# Fitting a nanobody to EutP

A binder for this site on the ethanolamine utilization protein EutP, from Desulfobotulus, faced mixed chemistry. Prolines, aliphatic side chains and aromatic rings offered a greasy surface to cover, but among them sat hydroxyls, backbone groups and a charged arginine, all costly to bury without a polar partner.

Target sequence: MPKTMKRVLLIGENGVGKTALMEALSGQRPATRRPMALEFCGPFINTPGEFLENRRFYPAIITTSADCDMVLMIQDATRISSLFPPQFATLFTRRVLGVVSRAEAPENQVERAKRFLQNAGAKEIVCWNTETGEGLGALKSLIF

Starting nanobody: EVQLVESGGGLVQAGGSLRLSCVASGITVSTAILAWYRQPPGNERDWVATIFLDILRYADSVKGRFTVSRDNAKNTLYLQMNSLEPEDTATYYCWDMINDIWGQGTLVTVSS

Here is the predicted structure of the unmutated complex.
Amino acid sequence: MPKTMKRVLLIGENGVGKTALMEALSGQRPATRRPMALEFCGPFINTPGEFLENRRFYPAIITTSADCDMVLMIQDATRISSLFPPQFATLFTRRVLGVVSRAEAPENQVERAKRFLQNAGAKEIVCWNTETGEGLGALKSLIF
Amino acid sequence: EVQLVESGGGLVQAGGSLRLSCVASGITVSTAILAWYRQPPGNERDWVATIFLDILRYADSVKGRFTVSRDNAKNTLYLQMNSLEPEDTATYYCWDMINDIWGQGTLVTVSS
């Protein structure tokens, strides 16, 4: 039986472009947001960046992912650090895509973001140029 | 305060078995996100396995040979290592992901 709705969980720090990515991929605006709450937009579920900042929320992220078909781990290329712990992706039983946002950044910064995602256990990584939209086609093809 | 104490390491011949223990205090192993790592001599720490609730994940190099389990009454995480190989020689650590706390490690030496 085909699924009636695909669910895709987004994980990343605040400001890495999760909301913009959901809008670009779904063509819809996010639902009403509450502080420290999940945000819904079409097939997408956005975790608040605070869930990554405070590791006590990791169980909530992991249990929510079990109701999803896919997880996107998003790292902004312009960030010099990452909040993703080593091998975090191994806790997800669903397919994980790493996404480098702001891939218009210099190549060394994009490569740094890829290394952060790889250390976190992501095996498939797509770069998304937030200025041109390059990479969105590849993401849509992998998600839908 | 969270503390993790590994034990059970030692010298074992190739093909042998060994069970490591990680006794936890300050957390409850049944709800914690716990992992085993190992550090071979002169190398970086390598991920071995992770356990959270009914989620069990293993590195490809140990699948089918290593098993993670818990004893909730003793608040203890175990790593059962079977069919040991010389390349399994390492200091083994348990790690609490939520608190970012490591144990002191226990040395496993596998002789050929």

All structures and binding outcomes here were predicted by computer, not measured. Numbering runs sequentially along each chain and follows no antibody scheme.

At the start, the binder's I33 in CDR1 and T50 and F52 in CDR2 together covered target P59, I62 and L91, while its W47 and R57 met the stretch around target T90. CDR3 spanned the region from target R55 to P86. Each trial mutated the best design so far, called the parent.

1. When L53A/I98T was applied, predicted binding weakened sharply. Binder L53, in CDR2, had made no lasting contact, whereas I98, in CDR3, had rested against target R55, R56 and P59. The variant could not be placed reliably on EutP. Trading isoleucine for the smaller, polar threonine was a plausible cause, but the two mutations were not separated.

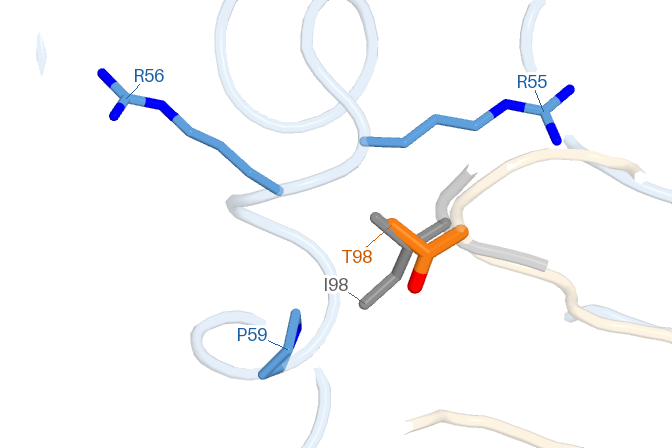
I98T beside target R55, R56 and P59, with the old side chain in gray, the new one in orange and target residues in blue. The close-ups each come from a single predicted structure, whose polar contacts are dashed; the discussion ignores those that don't recur across predictions.

2. F52Y/N99S made binding stronger in the prediction, and became the parent. In CDR2, the ring at 52 kept target I62 and exchanged P59 for L91. Binder T50 left L91 and gained a hydrogen bond to target T90, while binder I33 lost P59. Position 99, in CDR3, had no stable contact either way. That pointed toward the tyrosine, although serine could have helped indirectly.

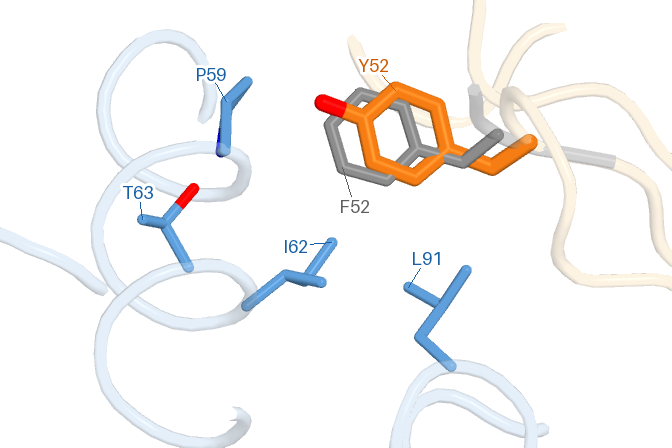
F52Y with target P59, I62, T63 and L91.

3. The modelled effect of I33V was a large drop in binding relative to the parent. Both side chains touched target L91 from CDR1, so the contacts did not explain the loss. Valine is one carbon smaller and may have filled this hydrophobic space less snugly.

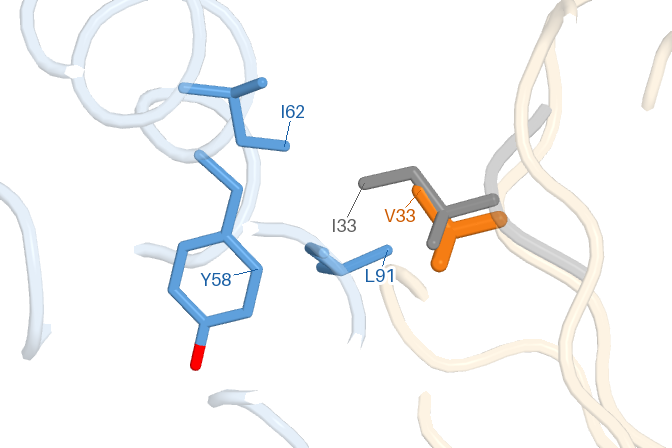
I33V with target Y58, I62 and L91.

4. D100R improved predicted binding and was carried forward. This CDR3 aspartate had formed a salt bridge with target R55. Arginine put a like charge there, yet still lay against R55, reached target P85 and hydrogen-bonded to target Y58. The backbone hydrogen bond to R55 passed from binder M97 to I98, which lost target P59, and binder T50 regained L91. The longer reach and new bonding apparently outweighed the charge penalty.

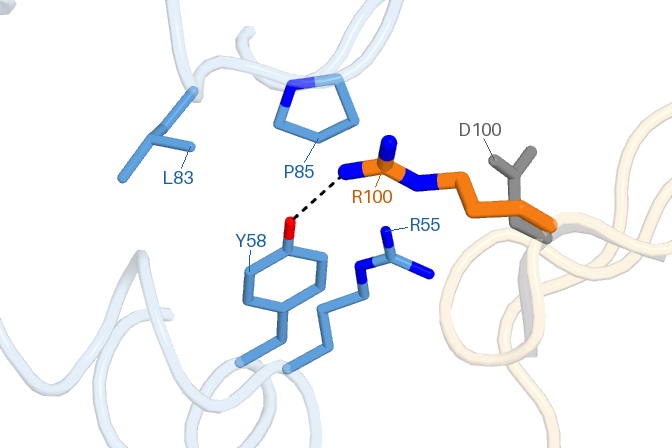
D100R with target R55, Y58, L83 and P85.

5. What I33M/M97I did, basically, was cut expected binding severely. Methionine at 33 added target P59 to the Y58 and L91 that isoleucine touched in this parent. In CDR3, isoleucine at 97 kept target Y58, P85 and L91 but lost F88. New contacts from binder I55 to target T93, and from binder R100 to the target L83 backbone, did not compensate. Losing F88 may have mattered, but neither mutation was tested alone.

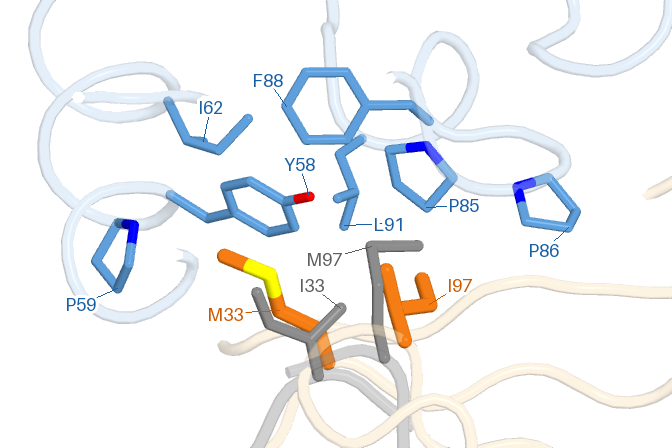
M97I and I33M with target Y58, P59, P85, F88 and L91.

6. Between the parent and the W95V variant, the better predicted binder was the parent, by far. The CDR3 tryptophan had lain against target P86, and with valine no dependable binding arrangement emerged. Aromatic faces pair well with proline rings, and a small branched side chain probably could not supply that surface.

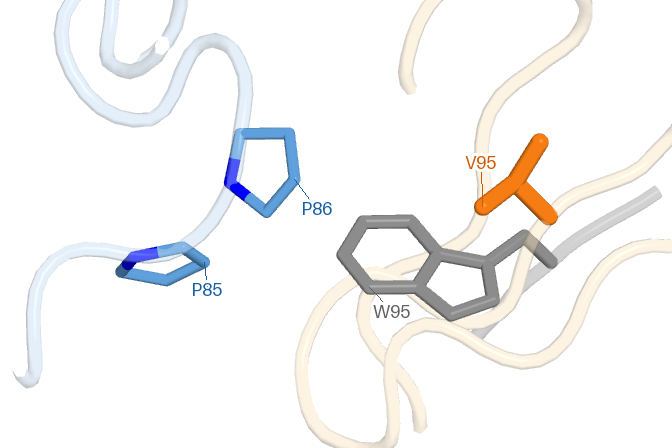
W95V with target P85 and P86.

7. With S99D/R100L applied, computed binding fell steeply. Binder S99 had only grazed target R55, and aspartate found no steady partner despite its complementary charge. Leucine at 100 still touched R55 but gave up target P85 and the hydrogen bond to Y58, while binder T50 lost L91. The shorter reach at 100 was a likely contributor, though the pair left that unproven.

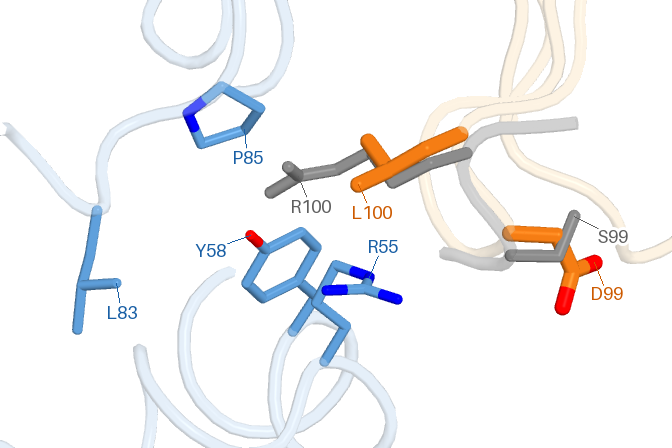
R100L and S99D with target R55, Y58, L83 and P85.

8. On this prediction, I98V/S99R made binding weaker. Valine preserved the packing and backbone hydrogen bond to target R55 and even added Y58, while arginine at 99 made no lasting contact. The contacts offered no clear explanation. Another positive charge near binder R100 and target R55 may have been unfavorable.

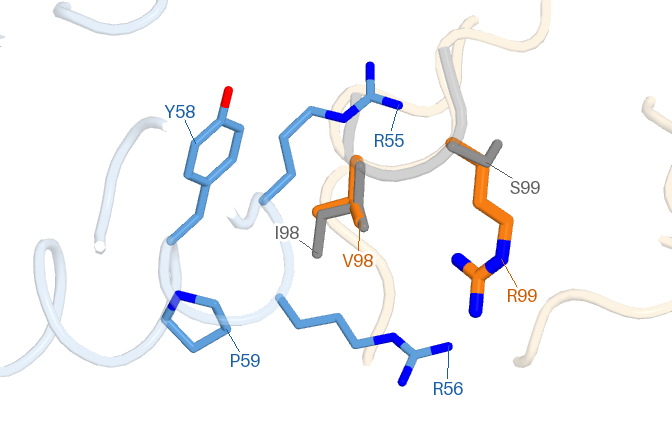
I98V and S99R with target R55, R56, Y58 and P59.

9. The effect of I33Y on predicted binding was a large reduction. Isoleucine had fitted against target Y58 and L91, and the tyrosine variant had no trustworthy placement. Its ring may have been too bulky. Together with the valine result, this suggested a space with little tolerance for either shrinking or enlarging the side chain.

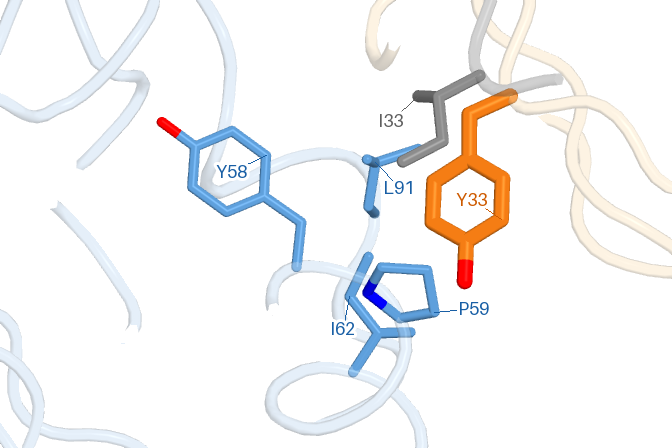
I33Y with target Y58, P59, I62 and L91.

10. R100N greatly weakened modelled binding. Asparagine stayed against target R55 but lost P85 and the hydrogen bond to Y58. Backbone-mediated hydrogen bonds from binder I98 to target R55 and from binder R57 to target F92 also disappeared. Relieving the like-charge pairing seemed to be worth much less than the interactions arginine supported.

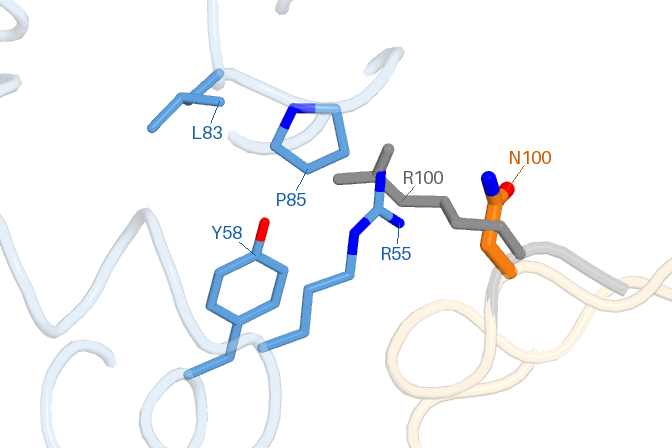
R100N with target R55, Y58, L83 and P85.

11. What Y52L/R100K did was reduce expected binding drastically. It replaced the ring touching target I62 and L91, along with the arginine that met target R55, Y58 and P85. The resulting complex was too uncertain to read. Keeping a hydrophobic group at 52 and a positive charge at 100 was not enough, though either mutation could have caused the drop.

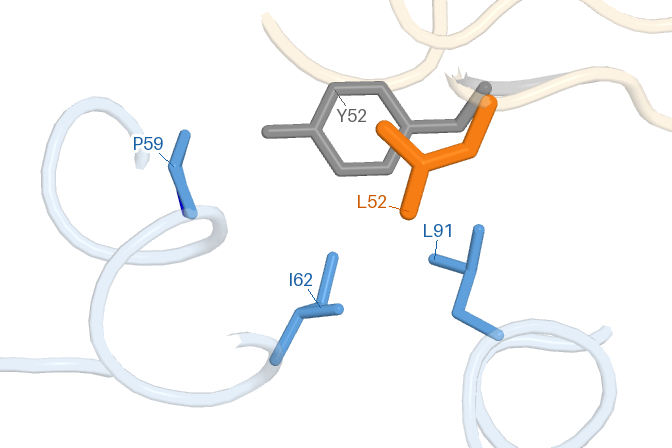
Y52L, with the variant laid onto the earlier design's pose, beside target P59, I62 and L91.

12. Of the parent and the L53K variant, the better predicted binder was the variant, which became the new parent. Neither leucine nor lysine at this CDR2 position held a contact with EutP. Nearby, binder R57 gained packing against target T93 and lost its hydrogen bond to the F92 backbone. Lysine may suit an exposed position better, but the contacts left the gain largely unexplained.

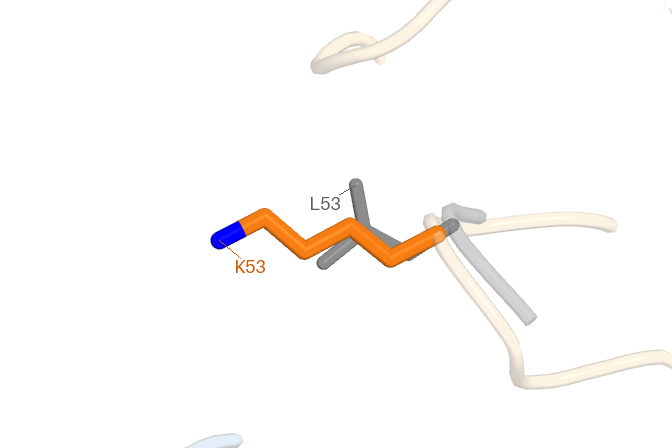
L53K, with no target residue close enough to be drawn.

13. When I55R was applied to the binder's CDR2, predicted binding weakened. Isoleucine had leaned on target L91. Arginine instead touched target I62 and T93 and hydrogen-bonded to the L91 backbone, while binder R57 recovered its bond to target F92. These additions may not have repaid the lost hydrophobic packing and the cost of drawing a charge out of water.

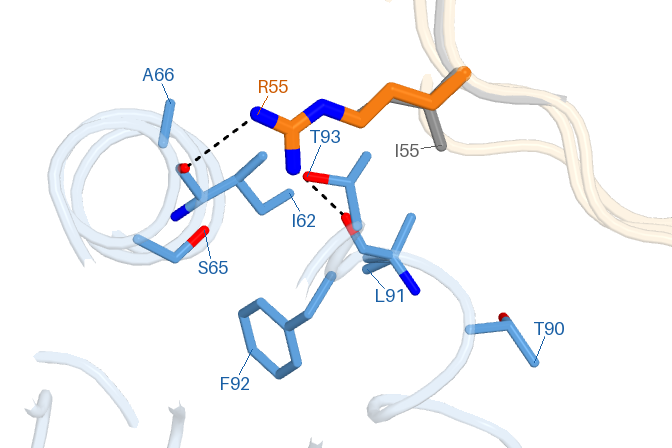
Binder mutation I55R with target I62, L91, F92 and T93.

14. R100V, on this prediction, made binding weaker. Valine retained contact with target R55 but lost P85 and the hydrogen bond to Y58, and the backbone bond to R55 moved from binder I98 back to M97. As with asparagine, a short neutral side chain seemed unable to replace arginine's reach.

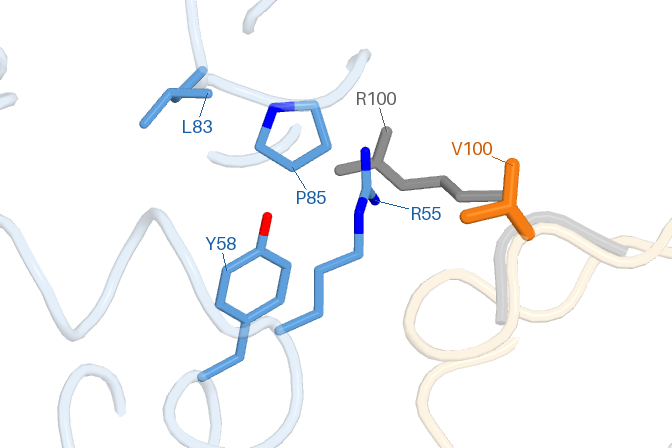
R100V with target R55, Y58, L83 and P85.

15. The computed effect of W95Y was a large loss of binding. Tyrosine failed to maintain the contact with target P86, and a restored hydrogen bond from binder R57 to the target F92 backbone did not make up for it. Since valine had also fared badly, the position appeared to need tryptophan's broad double ring.

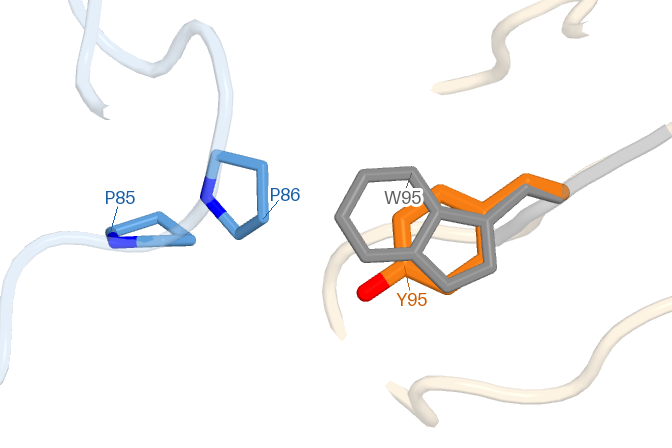
W95Y with target P85 and P86.

16. T50G/R100H weakened predicted binding. Glycine removed the CDR2 hydrogen bond to target T90 and the contact with L91, while histidine kept only target R55. Binder I33, Y52 and I98 all picked up target P59, and binder R57 lost T93, suggesting a shift in seating. Both mutations removed interactions, so the loss could not be assigned to one.

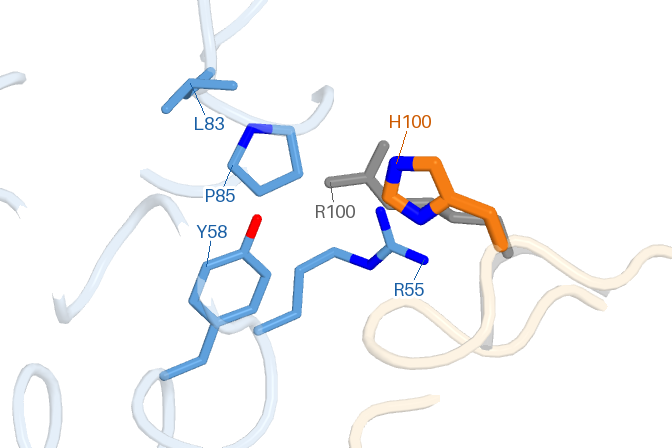
R100H with target R55, Y58, L83 and P85.

The best design came from trial 12 and carried F52Y/L53K/N99S/D100R. It was predicted to bind far better than the starting nanobody, with a confidently modelled interface.

Final sequence: EVQLVESGGGLVQAGGSLRLSCVASGITVSTAILAWYRQPPGNERDWVATIYKDILRYADSVKGRFTVSRDNAKNTLYLQMNSLEPEDTATYYCWDMISRIWGQGTLVTVSS

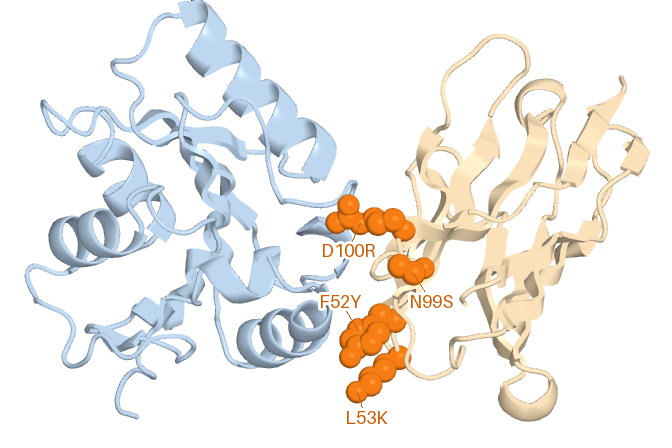
The whole final complex, with the target in pale blue, the binder in pale orange and side chains that differ from the start as orange spheres.

For this target, the predictions favored closely fitted hydrophobic side chains on the binder: isoleucine at 33 against target Y58 and L91, tryptophan at 95 against P86, and isoleucine at 55 against L91. Tyrosine at 52 over target I62 and L91, methionine at 97 reaching F88, and isoleucine at 98 beside R55 were also favored, although that evidence came from paired mutations.

Around this core, the predictions preferred arginine at binder position 100, long enough to reach target P85 and hydrogen-bond to Y58 despite the neighboring positive charge. Binder T50 supplied a hydrogen bond to target T90, which framework W47 and CDR2 R57 also touched, though those two were never varied. Away from the contacts, lysine was preferred over leucine at binder position 53. The changes to avoid, on these predictions, were resizing I33, shrinking W95, shortening R100 and trading the nonpolar I55 for arginine.